# Editing an antibody Fv against a Paenibacillus dehydratase

The target was 4a-hydroxytetrahydrobiopterin dehydratase from Paenibacillus. The site was a largely helical surface, with nonpolar side chains exposed among charged and polar ones.

Target sequence: MVFTQEEVEAHLDKLEGWEYEEGRWIVRKFTFTSFMKGIAFVDEVGLISEAFNHHPFITIDHKVVTLRLTSWDDGGITAIDIKEAQQYNEAYDRMMQN

Starting Fv sequence: VH: QVQLVQSGAEVKKPGSSVKVSCKASGYLSGLALIHWVRQAPGQGLEWIGVIFIEYGITAYNQKFKGRATITADKSTSTAYMELSSLRSEDTAVYYCAREDDPLSPGGTGLDVWGQGTLVTVSS VL: QIQLTQSPSSLSASVGDRVTITCSASSSQVRLYWYQQKPGKAPKAWIYKASNLFSGVPSRFSGSGSGTDYTLTISSLQPEDFATYYCQQTRVLLATFGGGTKVEIK

Predicted structure:
Amino acid sequence: MVFTQEEVEAHLDKLEGWEYEEGRWIVRKFTFTSFMKGIAFVDEVGLISEAFNHHPFITIDHKVVTLRLTSWDDGGITAIDIKEAQQYNEAYDRMMQN
Amino acid sequence: QVQLVQSGAEVKKPGSSVKVSCKASGYLSGLALIHWVRQAPGQGLEWIGVIFIEYGITAYNQKFKGRATITADKSTSTAYMELSSLRSEDTAVYYCAREDDPLSPGGTGLDVWGQGTLVTVSS
Amino acid sequence: QIQLTQSPSSLSASVGDRVTITCSASSSQVRLYWYQQKPGKAPKAWIYKASNLFSGVPSRFSGSGSGTDYTLTISSLQPEDFATYYCQQTRVLLATFGGGTKVEIK
């Protein structure tokens, strides 16, 4: 269930913008042209995280939204973290494809 | 290569339930989703719902909430769709389909489909 | 719920014709896919993420569009392209299909 460091790194090689942090977290910063676009993205993150019943730490720093994911109870990165990271990238791409 | 093999055709009476199975042969990624889609005779495709097999997480077309139940047995790589309170308009071919890993060359889409299961509801 | 409107619902064309099918989404917050279905068969994945062909799909097929408006184009229709084409969107875990476009050969 919990991925090894090599497995996490292999998944991240295919996953734009996400980095492995402290052997425990995957993290991506999302940059927007306006604060309100960042808020709209966080709304999408809310929908995704509720659907999976698995929630990232969300930080909003003006025009930058940071998402940090881990499977806290498992003590590492599992398939749900990778799947959600994919969904957050898809949400970002949809929003930015105007 | 993954194949999805569905259970056989069923004839049901109105008011009863049907449970269709969908077994993945070959490797099914822990990131894979199984969708259920139906097609009434001469009609288009209608999405029913989806399951993330690894965690049992589901989502449904609102039209089917309360009647459709999607489950899975990850030890056998088998998904199930149960539809209750059957009516004649539920007569359709029921398909399962895999949504691939979005990081694969095929991206996210319904890239592998089962053969379909005809469910006939007649009084 | 996001709706997809395909146009036309059916068309007839000759071998060699250029064919264009449209799909309009009620929201721009979608990821769009296309499927080909022949009578009596399960659908086949055809185009992913609006414009990318699945493996084995002939190069005469192309997809385009973004936001709410998408097209599937067949540059030179062949007899084996006689089928019904469906657009499909995803958002989060939810999905919707368009009503389909039946392509018939004159």

The binder's heavy and light chains are labelled HC and LC, each numbered sequentially rather than by an antibody convention. All complexes were modelled, and every binding outcome is a prediction drawn from them, not a measurement.

At the start, HC Leu31, Phe52 and Tyr55 gathered around the target stretch from Thr78 to Lys83. LC Val92 and Leu93 covered target Leu47, Ile48, Ala51 and Phe52, while basic LC residues paired with target Glu44 and Glu90. Each round edited the best design so far, called the working design, and was judged against it.

## Round 1: HC G30P

Introducing HC G30P was predicted to raise binding, and the edit was kept. This CDR-H1 position only grazed target Ala79 as either glycine or proline, and elsewhere the salt bridge from LC Lys49 to target Glu90 disappeared. The contacts therefore did not explain the gain, although proline may have steadied the loop by restricting its backbone.

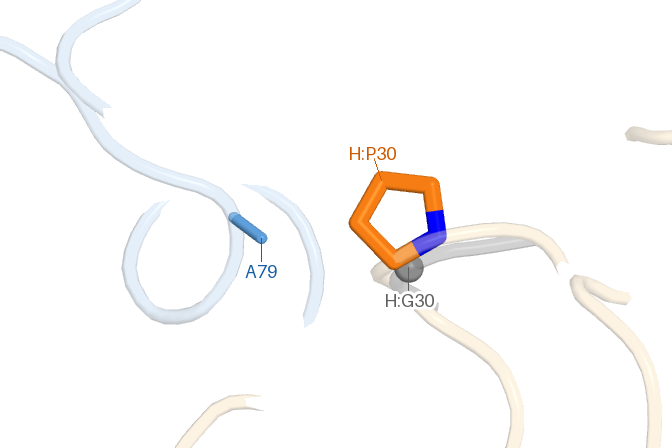
HC G30P beside target Ala79, with the old residue in gray, the new in orange and the target in blue. Here and below, any dashes link polar atoms that lie close in one sampled model; the text counts only contacts that most of the models share.

## Round 2: HC E54M, HC Y55T and LC Q29E

Computationally, the binder carrying HC E54M, HC Y55T and LC Q29E bound far less favorably than the working design and was dropped. In CDR-H2, Glu54 had only brushed target Met1, but Tyr55 had lain against target Ala79 and Ile80, hydrogen bonding to their backbone and to Thr78. LC Gln29 had bonded to target Arg94. The variant could not be placed reliably. Threonine's short reach was a plausible cause, though no edit was isolated.

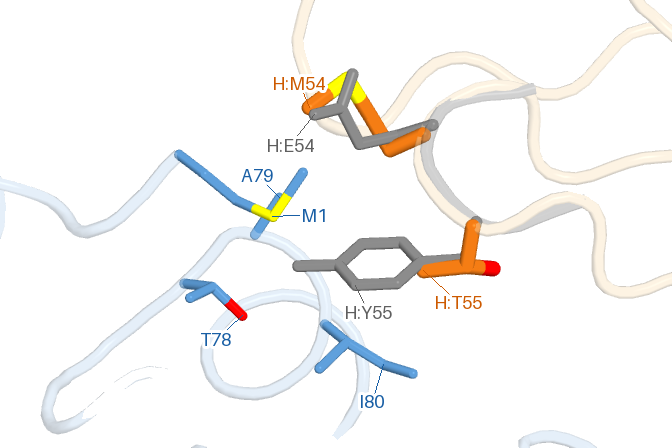
HC Y55T and E54M laid onto the earlier pose, with target Met1, Thr78, Ala79 and Ile80.

## Round 3: HC L31H and HC Y55R

Predicted binding after HC L31H and Y55R was sharply reduced, and neither edit was kept. Leu31 in CDR-H1 had rested on target Ala79, Ile82 and Lys83, beside the patch covered by HC Tyr55. No dependable complex emerged, perhaps because polar histidine and charged arginine together made a poor cover for this largely nonpolar surface.

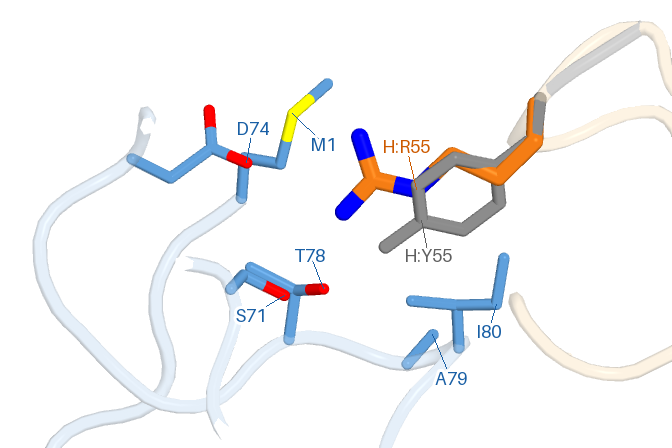
HC Y55R laid onto the earlier pose, with target residues including Asp74, Thr78, Ala79 and Ile80.

## Round 4: HC E99D

When HC E99D was made, predicted binding stayed about level, and the working design retained Glu99. Neither acid at this CDR-H3 position held a lasting contact with the target, so shortening the side chain by one methylene apparently disturbed little.

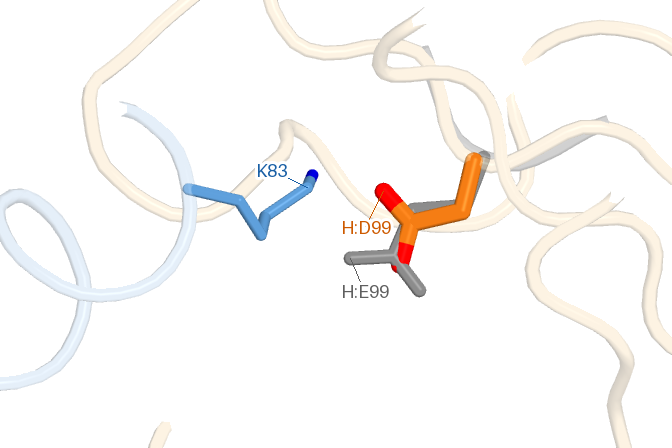
HC E99D, shown with target Lys83.

## Round 5: LC L93Y

Introducing LC L93Y was predicted to lower binding greatly, so Leu93 stayed. This CDR-L3 leucine had fitted against target Ala51 and Phe52, whereas the tyrosine variant had no reliable placement. A longer, rigid ring with a polar tip probably fitted that helix face poorly.

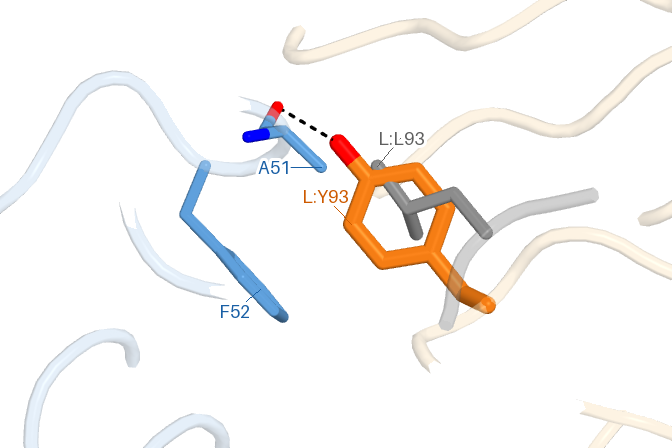
LC L93Y beside target Ala51 and Phe52.

## Round 6: HC D101S and LC L93D

In the models, the binder carrying HC D101S and LC L93D compared very unfavorably with the working design and was set aside. Asp101 in CDR-H3 had hydrogen bonded to target Gln86, and LC Leu93 had covered target Ala51 and Phe52. The new binding geometry was uncertain. Burying a carboxylate against nonpolar groups is costly, which suggested L93D as a cause, but the serine may have contributed.

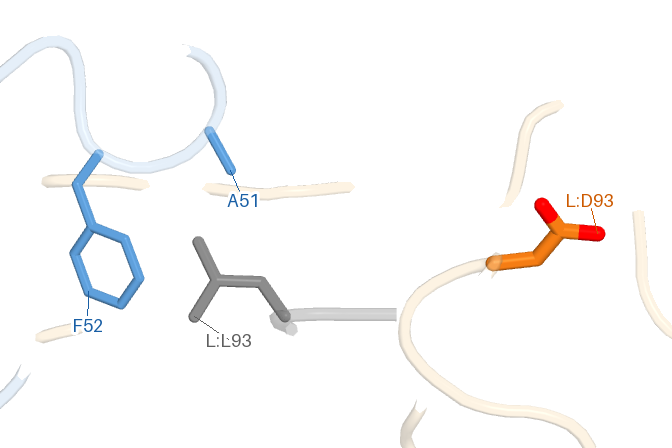
LC L93D laid onto the earlier pose, with target Ala51 and Phe52.

## Round 7: HC P102D and LC R91H

Predicted binding after HC P102D and LC R91H was improved, and both edits entered the working design. In CDR-L3, histidine replaced arginine's salt bridge to target Glu44 with a hydrogen bond. In CDR-H3, aspartate only skimmed target Gln86, on which proline had rested. These contacts did not account for the gain. Less positive charge near target Arg94 may have helped, but neither edit could be credited alone.

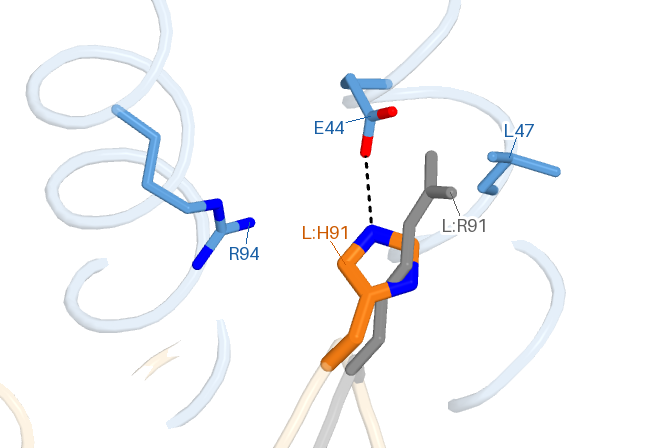
LC R91H with target Glu44, Leu47 and Arg94.

## Round 8: HC L31E

With HC L31E in the binder, predicted binding fell steeply, and the edit was rejected. Leucine had contacted target Ala79, Ile82 and Lys83, with a backbone hydrogen bond to the lysine. Glutamate gave no trustworthy complex despite that nearby positive charge. This single edit suggested that the position needed nonpolar contact more than a charge partner.

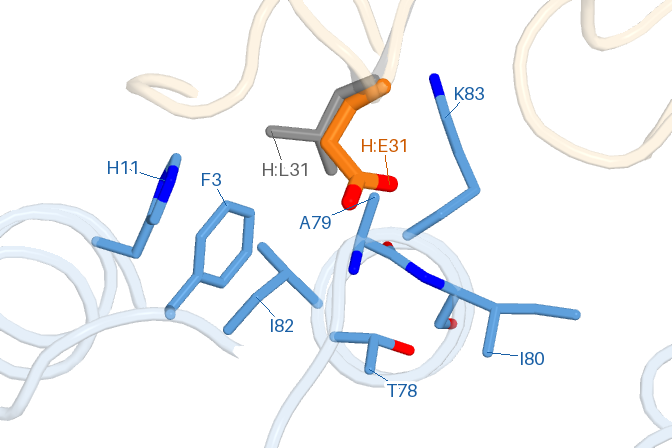
HC L31E laid onto the earlier pose, with target residues including Ala79, Ile82 and Lys83.

## Round 9: LC Q29V

Introducing LC Q29V was predicted to leave binding essentially intact, and the working design was unchanged. In CDR-L1, glutamine's hydrogen bond to target Glu44 gave way to a glancing contact between valine and target Gln97. LC His91 switched its hydrogen bond from target Glu44 to Arg94, while LC Ser28 bonded to target Gln97 and LC Val30 met target Arg94. Gains and losses appeared to cancel.

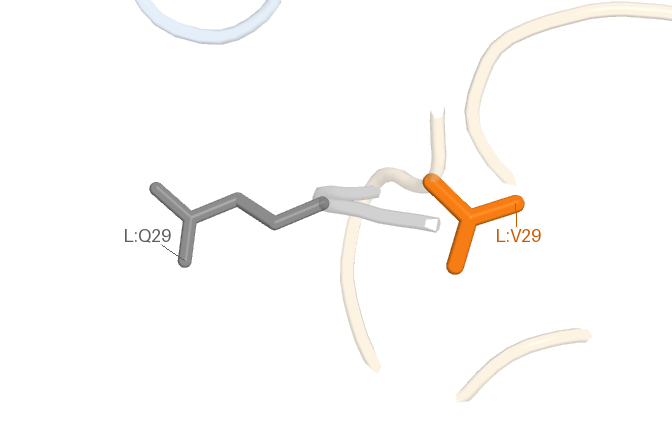
LC Q29V, with the old binder laid onto the new pose and no target residue near enough to draw.

## Round 10: HC I53P

Computationally, the binder carrying HC I53P bound comparably to the working design, which kept Ile53. Neither residue made a persistent target contact. Although it adjoined the interface residue HC Phe52, this CDR-H2 position seemed to tolerate proline's backbone constraint without benefiting from it.

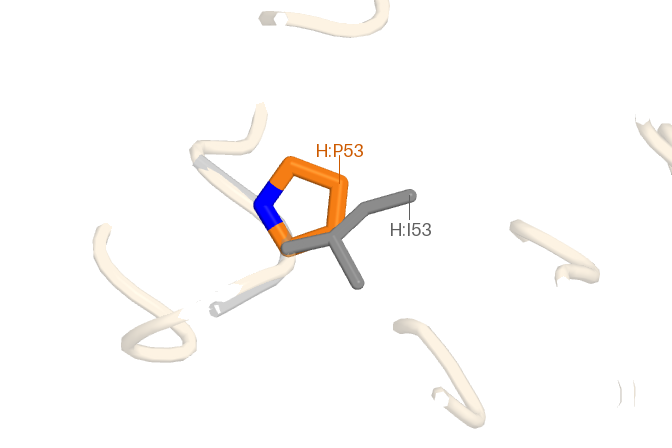
HC I53P, with no target residue near enough to draw.

## Round 11: HC D101N, LC Q29V and LC H91Y

Predicted binding after HC D101N, LC Q29V and LC H91Y was improved, and all three were carried forward. LC Tyr91 preserved histidine's hydrogen bond to target Glu44 and added packing against Glu44, Glu90 and Arg94. An aromatic ring can lie along the hydrocarbon stems of such charged residues while their tips remain solvated.

HC Asn101 kept the hydrogen bond to target Gln86, and HC Leu103 gained contact with target Leu15 and Gln86. LC Q29V again gave up the bond to target Glu44. Since that edit alone had been neutral, tyrosine was the likeliest contributor, though it was not tested separately.

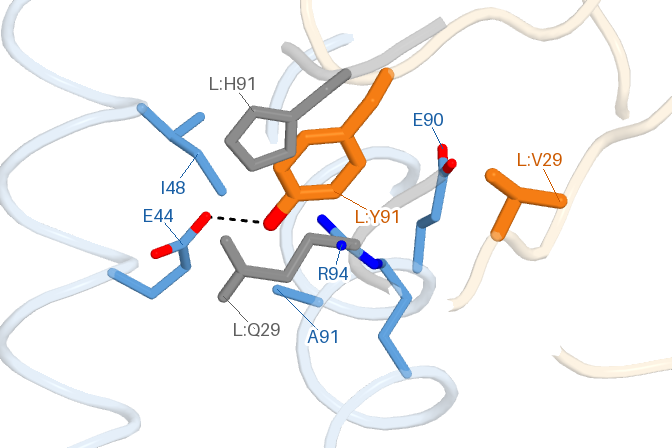
LC H91Y and Q29V with target Glu44, Ile48, Glu90, Ala91 and Arg94.

## Round 12: HC F52E

When HC F52E was made, predicted binding dropped sharply, and the phenylalanine was retained. Its ring in CDR-H2 had nestled against the target's Phe52, Ile80 and Lys83. Glutamate held no lasting contact, and HC Tyr55 also lost its hold on target Ala79. The ring probably both covered a hydrophobic patch and helped seat its neighbors.

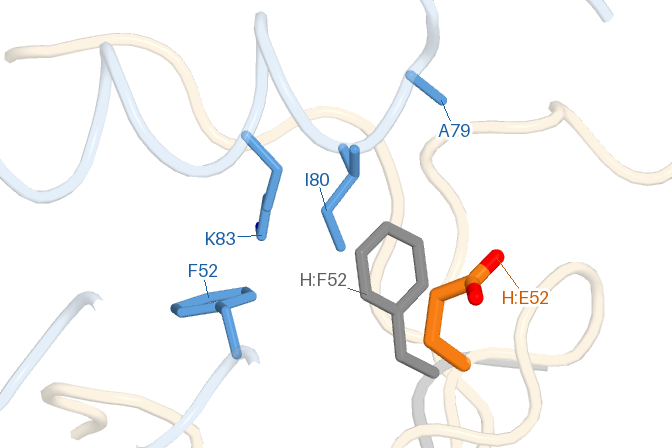
HC F52E with target Phe52, Ala79, Ile80 and Lys83.

## Round 13: HC Y55F and HC N101D

Introducing HC Y55F and N101D was predicted to leave binding much as it was, and neither was adopted. Phenylalanine lost tyrosine's hydrogen bonds but still lay against target Ala79 and Ile80. HC Asp101 lost the bond to target Gln86 and only brushed it and Lys83. Unless the edits offset each other, the ring at HC 55 seemed to matter more than its hydroxyl.

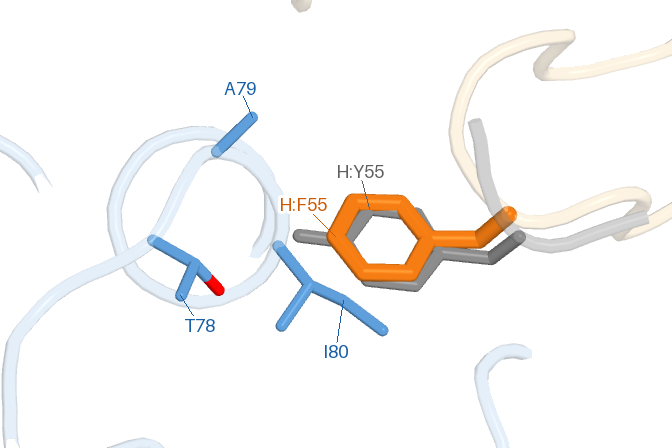
HC Y55F with target Thr78, Ala79 and Ile80.

## Round 14: HC L31W and HC P105E

In the models, the binder carrying HC L31W and P105E bound about as well as the working design and did not replace it. Tryptophan kept contact with target Ala79 and Ile82, left Lys83, reached Phe3 and His11, and bonded to the Ala79 backbone. HC Pro30 and Leu103 lost some packing, possibly cancelling those gains. Position 105 in CDR-H3 had no steady contact before or after.

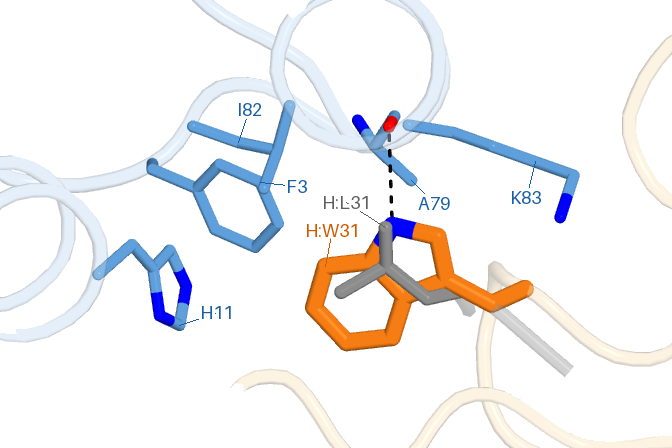
HC L31W with target Phe3, His11, Ala79, Ile82 and Lys83.

## Round 15: HC L31S, LC V30K and LC V92W

Predicted binding after HC L31S, LC V30K and LC V92W was greatly reduced, and all three were discarded. LC Val30 had lain against target Glu90, Asp93 and Arg94, and LC Val92 against target Ile48 and Phe52, with a backbone bond to Gln87. Serine may have given up leucine's packing around target Ile82, lysine may have repelled target Arg94, and tryptophan may have crowded the helix. With three edits and no reliable complex, these causes could not be separated.

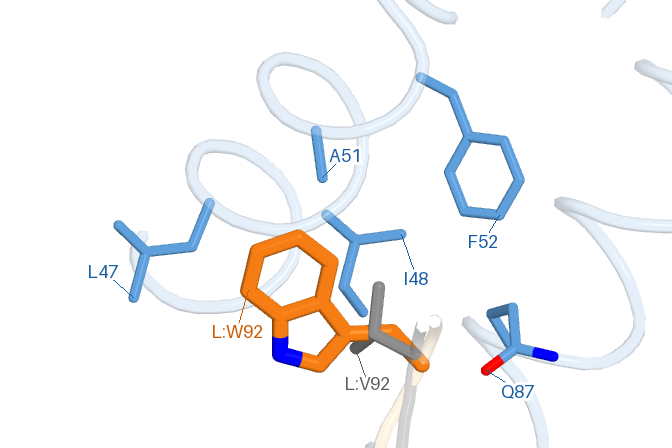
LC V92W laid onto the earlier pose, with target Leu47, Ile48, Ala51, Phe52 and Gln87.

## Round 16: HC L31P

With HC L31P in the binder, predicted binding went down, so leucine remained. Proline still contacted target Ala79, Ile82 and Lys83, and HC Glu99 gained a salt bridge to that lysine. However, HC Asn101 lost its bond to target Gln86, and LC Val92 left target Phe52. A second proline directly after HC Pro30 may have altered how the Fv sat.

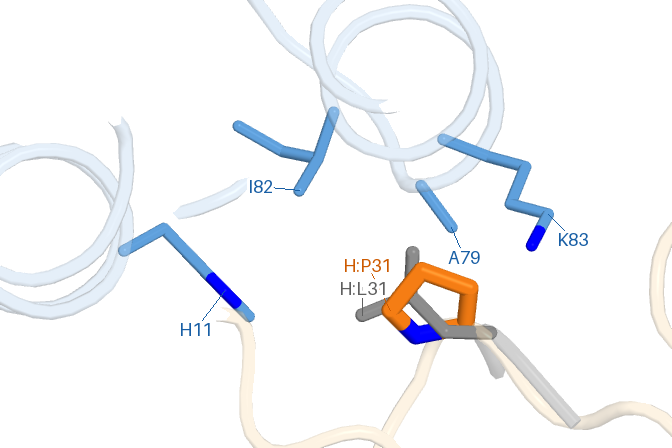
HC L31P with target His11, Ala79, Ile82 and Lys83.

## Round 17: HC D102Q and LC Y91N

Introducing HC D102Q and LC Y91N was predicted to lower binding severely, and the working design stood. HC Asp102 had only grazed target Gln86, whereas LC Tyr91 had spanned target Glu44, Glu90 and Arg94. The variant could not be positioned with confidence. Asparagine was probably too small to replace the ring, although an effect of D102Q could not be excluded.

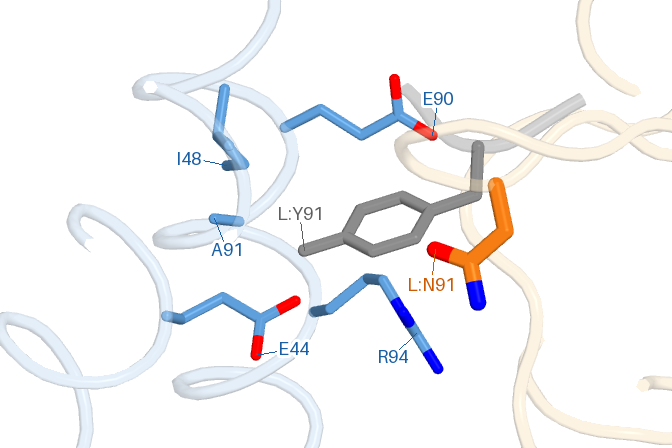
LC Y91N laid onto the earlier pose, with target Glu44, Ile48, Glu90, Ala91 and Arg94.

## What the predictions favored

The best design came from round 11 and differed from the start by HC G30P, D101N and P102D and LC Q29V and R91Y. Its predicted binding was far better than that of the start, and its interface was modelled with moderate confidence.

Final sequence: VH: QVQLVQSGAEVKKPGSSVKVSCKASGYLSPLALIHWVRQAPGQGLEWIGVIFIEYGITAYNQKFKGRATITADKSTSTAYMELSSLRSEDTAVYYCAREDNDLSPGGTGLDVWGQGTLVTVSS VL: QIQLTQSPSSLSASVGDRVTITCSASSSVVRLYWYQQKPGKAPKAWIYKASNLFSGVPSRFSGSGSGTDYTLTISSLQPEDFATYYCQQTYVLLATFGGGTKVEIK

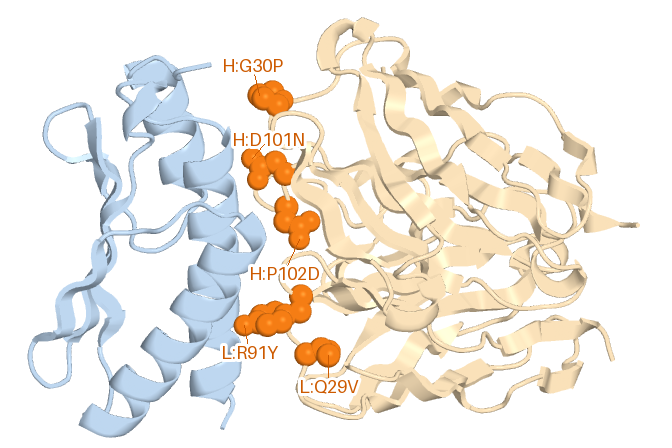
The final complex, with the target in pale blue, the binder in pale orange and side chains differing from the start as orange spheres.

The predictions favored nonpolar cover for target Ala79, Ile80, Ile82 and Lys83. This meant leucine at HC 31, where tryptophan was also tolerated, phenylalanine at HC 52, and an aromatic ring at HC 55, whose hydroxyl appeared dispensable. Proline was favored at HC 30 but disfavored at HC 31. Against target Ile48 and Phe52, the preferred designs kept modest aliphatic side chains, LC Val92 and Leu93.

At the charged patch of target Glu44, Glu90 and Arg94, the favored combination included LC Tyr91, offering both packing and a hydrogen bond, alongside LC Val30 and a salt bridge from LC Arg31. Edits at HC 53 and 99, which lacked steady contacts, made little difference.

The clearest things to avoid were acidic side chains at HC 31 or 52 and tyrosine at LC 93. Combined edits also argued, less directly, against charge at LC 93, extra bulk at LC 92, and small polar replacements for the rings at HC 55 and LC 91.